Editing a nanobody against a VOC domain-containing protein

The target, a VOC domain-containing protein: MKPPSAIMETALYTDDLDAAEAFYRDVFGLEVVRRLPGQFVFFRCGRQMLLIFDPQQSGRANPDNPIPRHGAVGQGHFCFYAKDKSEVDAWKARFETLGIPLEHYHRWPNDSYSVYIRDPAGNSVEVGEGKLWGFE

The starting nanobody, numbered sequentially along its chain: DVQLVESGGGLVQPGGSLRLSCAASESISSKKNIAWYRQGPGEQRELVAVIRSGGSLRYADSVKGRFTISRDNAKNMVYLLMSNLRPEDTAVYYCNRLNYLPWGQGTQVTVSS

The predicted pose of the binder on its target:
């Protein structure tokens, strides 16, 4: 059996789904694929999915829903891929123009760059150069 | 459509006080995380204070002990009481849902002798 070649879904949690929807749609241009008010909003990102849940709903026992419960307290983290430093810097400039506070701008030892912001729930959102992990 | 309108800015002397107001629609007042931000000349917008839907509060280190965020749900208002103001507090102040777009017009606070 071969190892998995990709992560298909990233799950994050929020106490304000409307704000999360607006943030990922308007800042990053992500397509909403499915939503259920008060419960979740799901975005497409290339061949991957970003799943945003209200943890009070995703963690709630529901005998009519066989999908296992999940939820987290605190803030999650994930990174959007950028092809090079120029693309990271373009995202950094966009966040500045939109008035989104930059939390951090970092140069890694292998000369790759990342920029960090927070989403409405305080989840850490990175845009990072694929070079960090040897992609391209 | 949620509207947040800032007011209460003005010119104040160092050491003075000012209370900023954020008028919110009834639908967001008590059920959302509301934050005050500020942006000084040539600077990045920074988070100043947060009041979460559960009532917990958070402050930037630069204003801790001097600024107080509060909420009046009956009036659909969020306030920022600023005390012991310093010239570096000079900025346009914005009230918004935490990291929500778009931004309002803001209210100018100028601390100058």
């Amino acid at each position: 059996m071969k190892p998995p070649s990709a992560i298909m879904e990233t799950a994050l949690y929020t106490d304000d789904l409307d704000a999360a929807e607006a943030f990922y749609r308007d800042v990053f241009g992500l397509e909403v694929v499915r939503r259920l008010p008060g419960q979740f909003v799901f975005f497409r990102c290339g061949r991957q999915m970003l799943l945003i849940f209200d943890p009070q709903q995703s963690g709630r026992a529901n005998p009519d829903n066989p999908i296992p419960r999940h939820g987290a307290v605190g803030q999650g983290h994930f990174c959007f891929y950028a092809k090079d430093k120029s693309e990271v810097d373009a995202w950094k400039a966009r966040f500045e123009t939109l008035g989104i506070p930059l939390e951090h701008y970092h140069r890694w030892p292998n000369d790759s760059y990342s920029v960090y912001i927070r989403d409405p729930a305080g989840n850490s959102v990175e845009v990072g150069e694929g070079k960090l992990w040897g992609f391209e | 459509d949620v509207q947040l309108v800032e007011s209460g800015g003005g010119l104040v002397q160092p050491g003075g006080s000012l209370r900023l107001s954020c008028a919110a629609s009834e639908s967001i007042s008590s059920k959302k995380n509301i934050a005050w931000y500020r942006q000084g000349p040539g600077e990045q917008r920074e988070l100043v204070a947060v009041i979460r839907s559960g009532g917990s509060l958070r402050y930037a280190d630069s204003v801790k002990g001097r600024f107080t965020i509060s909420r009046d749900n009956a009036k659909n208002m969020v306030y920022l009481l600023m005390s012991n103001l310093r010239p570096e507090d000079t900025a346009v102040y914005y009230c918004n849902r935490l990291n929500y777009l778009p931004w309002g017009q803001g209210t100018q606070v100028t601390v100058s002798s």

All structures and binding outcomes here are predictions from a modelled interface, not measurements.

What does N99D in CDR3 do to the starting design?

Prediction: It is computed to be unfavorable. The binder's Asn99 hydrogen-bonds to the backbone of target Arg118 and Asp119 and rests against Pro120. With aspartate, no reliable complex emerges, perhaps because a negative charge suits neither backbone carbonyls nor the neighboring Asp119. The starting sequence remains the working design.

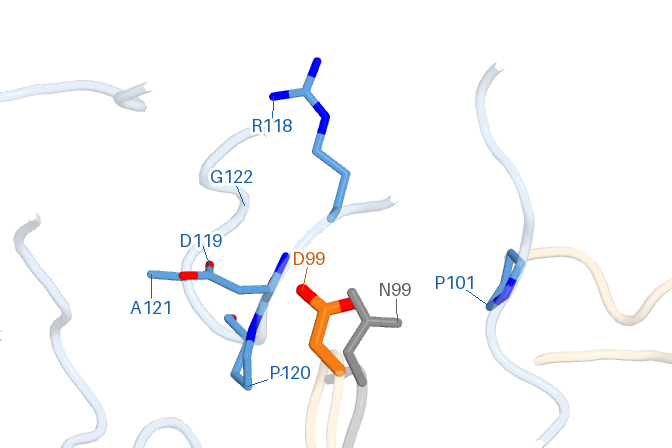
N99D overlaid on the earlier pose near target Arg118, Asp119 and Pro120, with the old side chain gray, the new one orange and target residues blue. Dashes in these pictures mark polar contacts in a single prediction; a bond that most other predictions lack is treated as absent in the text.

How does L98S/Y100D, also in CDR3, fare?

Prediction: The modelled interface deteriorates. Binder Leu98 grazes target Pro120, while Tyr100 covers the target's helical Ala19 and Ala22. The candidate cannot be placed reliably and is dropped. Polar replacements probably suit these nonpolar surfaces poorly, though either edit could be responsible.

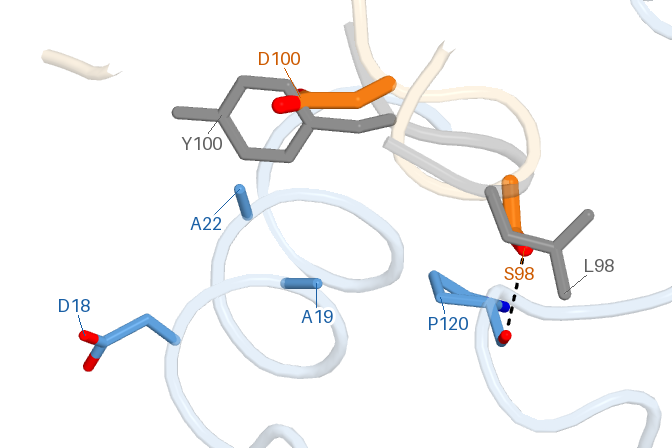
L98S/Y100D near target Ala19, Ala22 and Pro120.

What follows from K31R in CDR1?

Prediction: A large predicted gain. Lys31 has no persistent partner, whereas Arg31 forms salt bridges with target Asp15 and Asp54 and lies against Gln56. Its broad guanidinium group probably spans these acidic loops better than lysine's amine. Elsewhere, binder Asn33 trades Asp15 for the backbone of target Pro120 and Ala121, and binder Lys32 and Arg52 lose their salt bridges. This candidate becomes the working design.

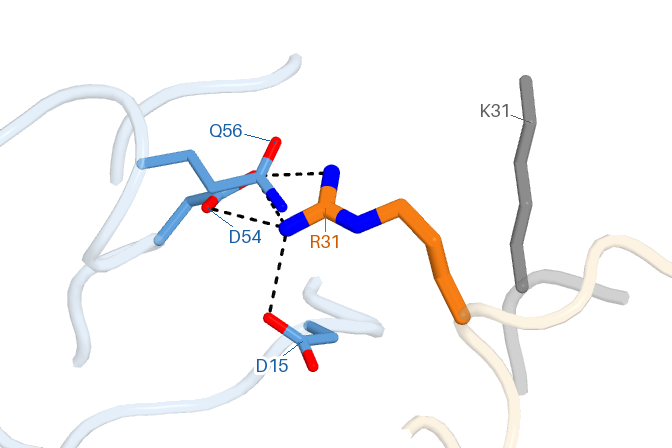
K31R beside target Asp15, Asp54 and Gln56, with the old binder overlaid on the new pose.

Does L101I in CDR3 matter?

Prediction: Expected affinity is about the same. Binder Leu101 touches target Leu98; isoleucine keeps that contact and also reaches target Ile100. Either aliphatic shape seems adequate, and Leu101 stays.

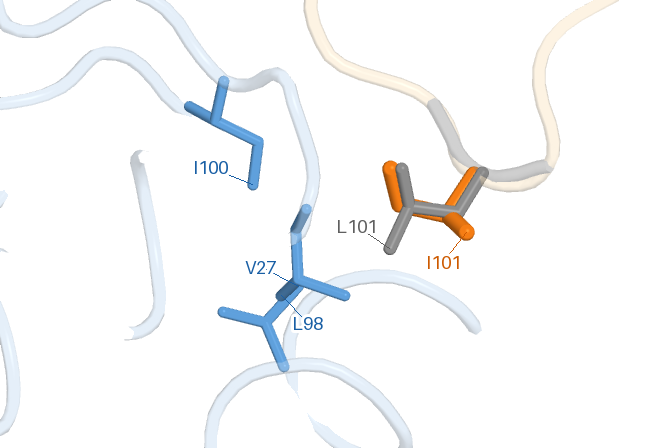
L101I beside target Leu98 and Ile100.

What about R52P in CDR2?

Prediction: The modelled interface is essentially unchanged. Binder Arg52 now only brushes target Gln75, and proline has no lasting contact, so there is apparently little to lose. The edit is not kept.

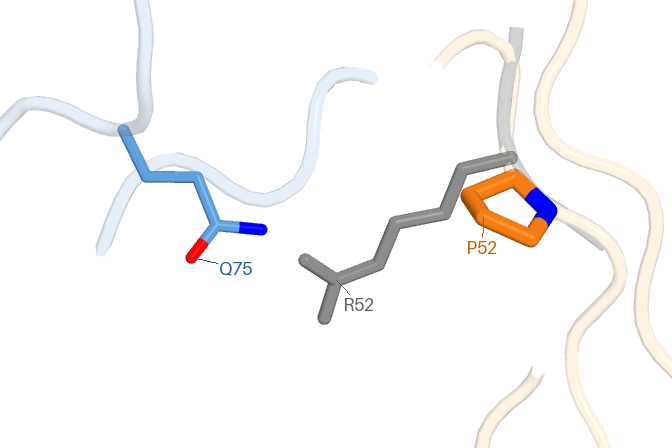
R52P near target Gln75.

How does the CDR3 pair R97S/Y100L compare?

Prediction: It is expected to reduce affinity sharply. Binder Arg97 forms a salt bridge with target Asp16 and touches Ala19, beside Tyr100's patch. The candidate yields no dependable pose and is discarded. Losing the charge pair is a plausible cause, but it is not tested alone.

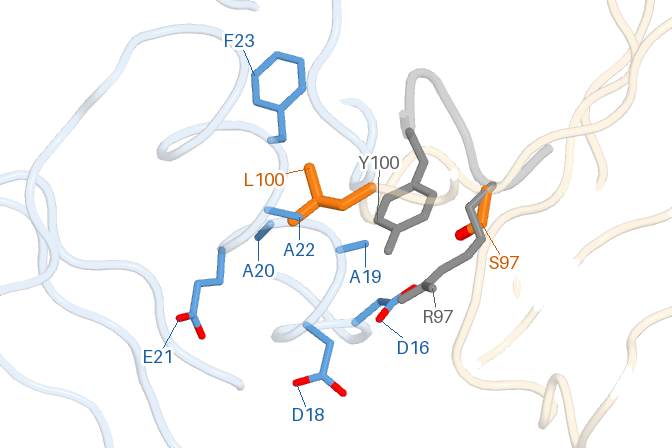
R97S/Y100L overlaid on the earlier pose near target Asp16, Ala19 and Ala22.

What if Y100L is paired differently, as R52M/Y100L?

Prediction: The pair is predicted to strengthen binding. Binder Leu100 touches target Ala19 and Phe23 where tyrosine touched Ala19 and Ala22, and Met52 skims Gln75 and Ala121. Better nonpolar fit may outweigh the loss of Arg31's salt bridge to Asp15, though neither edit can take sole credit. Since leucine is tolerated here, R97S looks the likelier problem in the previous candidate. Both edits enter the working design.

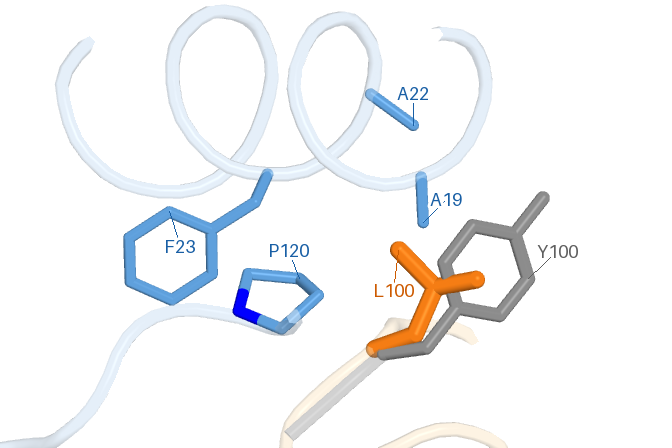
Y100L beside target Ala19, Ala22 and Phe23.

What comes of N33S/L98F, in CDR1 and CDR3?

Prediction: It is computed to be favorable. Binder Ser33 gives up asparagine's hydrogen bonds to the backbone of target Pro120 and Ala121. Phe98, however, spreads across target Arg118, Pro120 and Gly122, where leucine reached only Pro120, and Met52 settles against Ala121. The ring's wider coverage may explain the gain, although the edits are not separated. Both are carried forward.

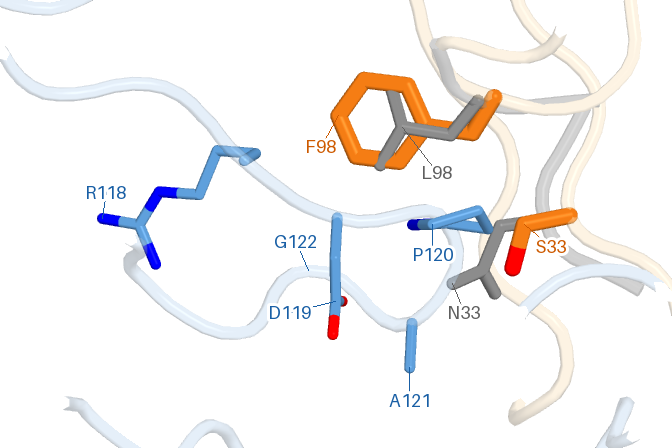
N33S/L98F near target Arg118, Pro120, Ala121 and Gly122.

How does R31L/S53G, in CDR1 and CDR2, turn out?

Prediction: A predicted loss. In the working design, Arg31 again bridges target Asp15 and Asp54 and hydrogen-bonds to Gln56, while Ser53 hydrogen-bonds to Asp15. Leu31 finds no regular partner and Gly53 scarcely reaches Asp15. The acidic patch probably misses these polar groups, and neither edit is retained.

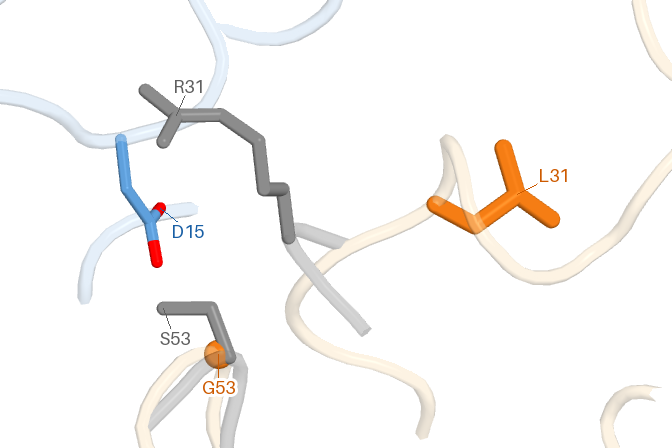
R31L/S53G near target Asp15, with the old binder overlaid on the new pose.

What is the effect of R31F/L100Y?

Prediction: The modelled interface deteriorates severely. Phenylalanine cannot supply binder Arg31's salt bridges, and tyrosine displaces a leucine that now covers target Ala19, Ala22 and Phe23. No trustworthy pose remains, so the contacts cannot apportion blame. The working design stands.

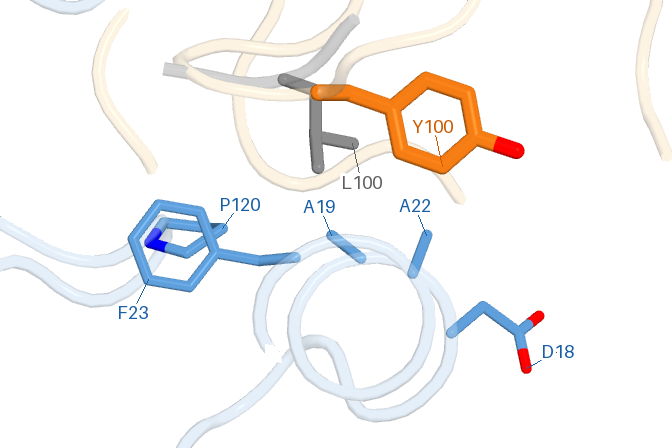
L100Y near target Ala19, Ala22 and Phe23.

Where does S53D/N99Q leave the design?

Prediction: It is expected to reduce affinity. Binder Asp53 replaces a hydrogen bond to target Asp15 with a nearby like charge, probably a repulsive one. Gln99 keeps the bond to the Arg118 backbone but shifts from target Ile100 toward Phe23, Asp119 and Pro120, while binder Phe98 loses Arg118 and Gly122. Either disturbance could matter, and the pair is set aside.

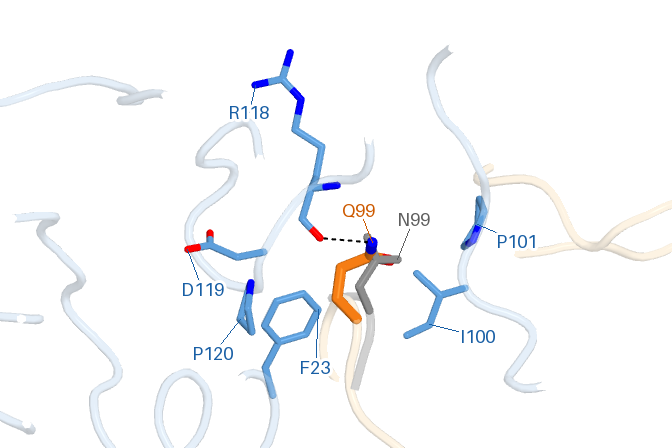
N99Q among target Phe23, Ile100, Arg118, Asp119 and Pro120.

And S53R/F98Y?

Prediction: This pair is predicted to weaken binding greatly. Binder Arg53 gains a salt bridge with target Asp15, and Tyr98 keeps phenylalanine's partners. Yet Arg31 loses its bridge to Asp54 and its bond to the Asp15 backbone. The arginines may compete, or the added hydroxyl may fit poorly; the contacts do not fully explain so large a drop. Neither edit is kept.

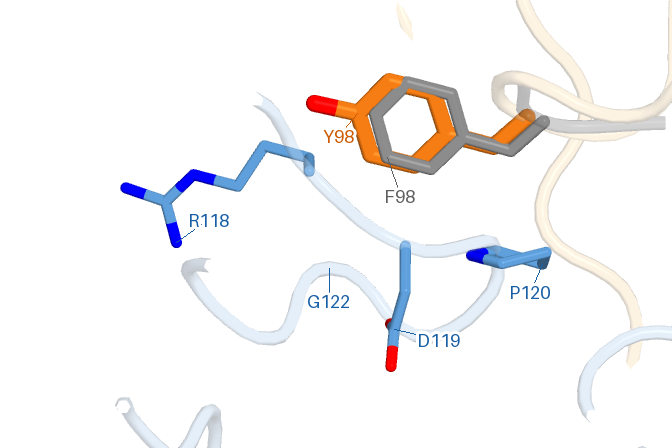
F98Y against target Arg118, Pro120 and Gly122.

What does L57T in CDR2 change?

Prediction: The computed effect is negligible. Neither leucine nor threonine engages the target consistently, so Leu57 remains.

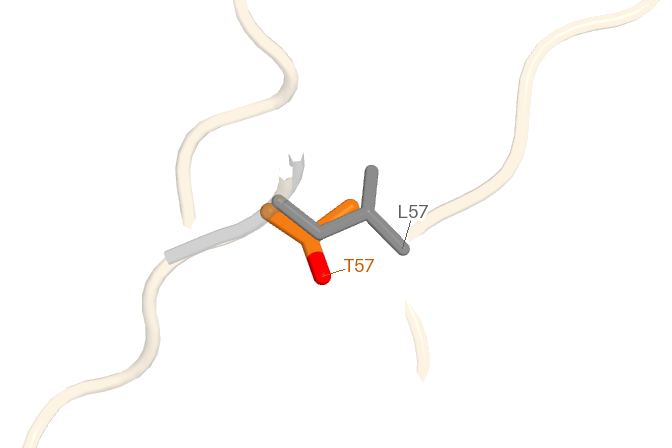
L57T, with no target residue close enough to draw.

How does F98M/L100Y in CDR3 perform?

Prediction: It is computed to be strongly unfavorable. Binder Met98 holds only target Pro120, giving up Arg118 and Gly122, and Tyr100 keeps Ala19 and Ala22 but misses Phe23. Reduced coverage of both patches is a likely explanation. The working design is unchanged.

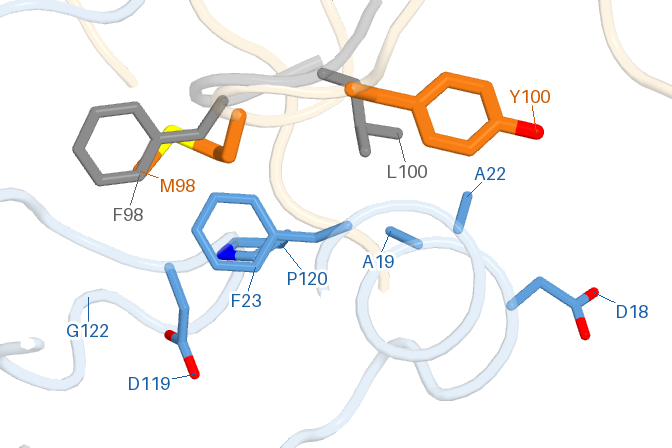
F98M/L100Y near target Ala19, Ala22, Phe23, Pro120 and Gly122.

What happens with the neighboring edits N99L/L100V?

Prediction: A large predicted loss, with no credible pose. Leucine lacks the amide of binder Asn99, which bonds to the target's Arg118 backbone, and the shorter valine may not reach Phe23 as Leu100 does. Both explanations are inferences, and the candidate is dropped.

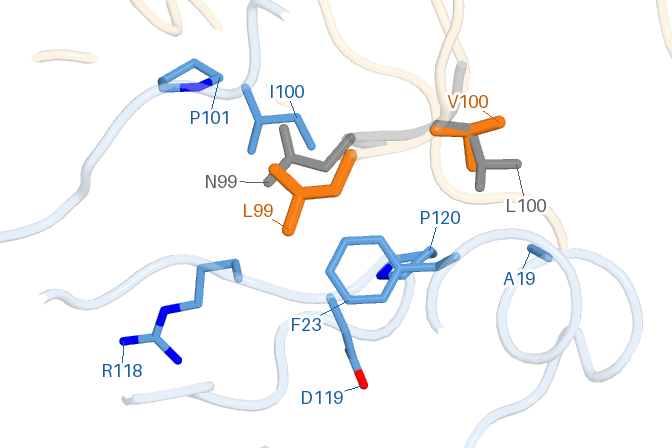
N99L/L100V overlaid on the earlier pose near target Ala19, Phe23, Ile100 and Arg118.

What results from S33R/L101Y, in CDR1 and CDR3?

Prediction: The pair is expected to reduce affinity markedly. Binder Ser33 only grazes target Pro120, whereas Arg33 forms a salt bridge with Asp15 and touches Ala121. Tyr101 keeps leucine's contact with target Leu98. However, binder Arg31 loses its bond to the Asp15 backbone, Ser53 loses packing against Asp15, and Met52 leaves Ala121. Crowding by arginine is plausible, though tyrosine may contribute. Neither edit is adopted.

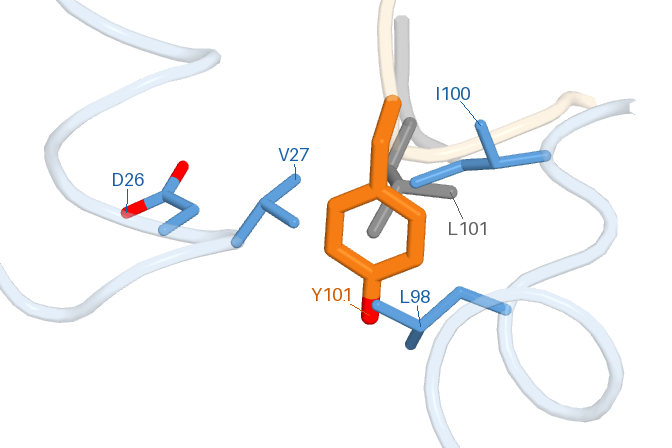
L101Y near target Val27, Leu98 and Ile100.

The best design overall carries K31R/N33S/R52M/L98F/Y100L and is predicted to bind far more strongly than the start, with a confidently modelled interface.

Its sequence: DVQLVESGGGLVQPGGSLRLSCAASESISSRKSIAWYRQGPGEQRELVAVIMSGGSLRYADSVKGRFTISRDNAKNMVYLLMSNLRPEDTAVYYCNRFNLLPWGQGTQVTVSS

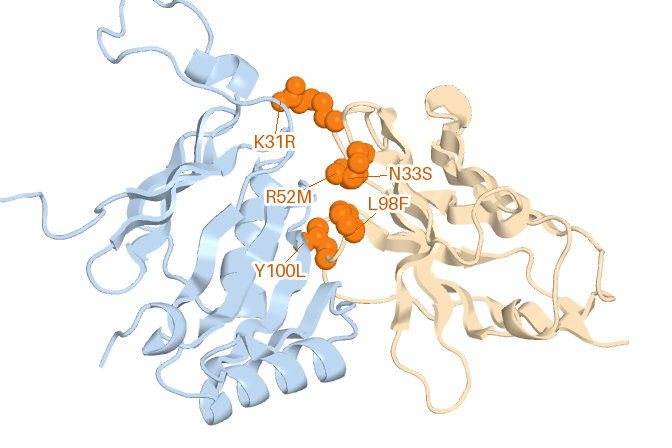
The final complex, with the target pale blue, the binder pale orange and side chains differing from the start as orange spheres.

At the target's acidic loops, the predictions favor binder Arg31 spanning Asp15 and Asp54, the only edit to show a gain by itself. They also favor Arg97 opposite Asp16 and a small hydrogen-bonding Ser53 beside Asp15. On the less polar surfaces, they favor Phe98 across target Arg118, Pro120 and Gly122, Leu100 against Ala19, Ala22 and Phe23, and an aliphatic residue at 101 against target Leu98. A neutral Asn99 suits the Arg118 backbone. Binder Trp103, Tyr37, Gln44 and Arg45, never edited, engage the target's Glu96 to Pro101 stretch, while positions 52 and 57 appear tolerant.

The predictions disfavor aspartate at binder position 99. With less certainty, because the edits came in pairs, they also disfavor removing the charge at 31 or 97, placing an acid at 53 or 100, shrinking 98, returning 100 to tyrosine, and adding arginine at 33 or 53, where a new salt bridge to target Asp15 comes with the loss of established contacts.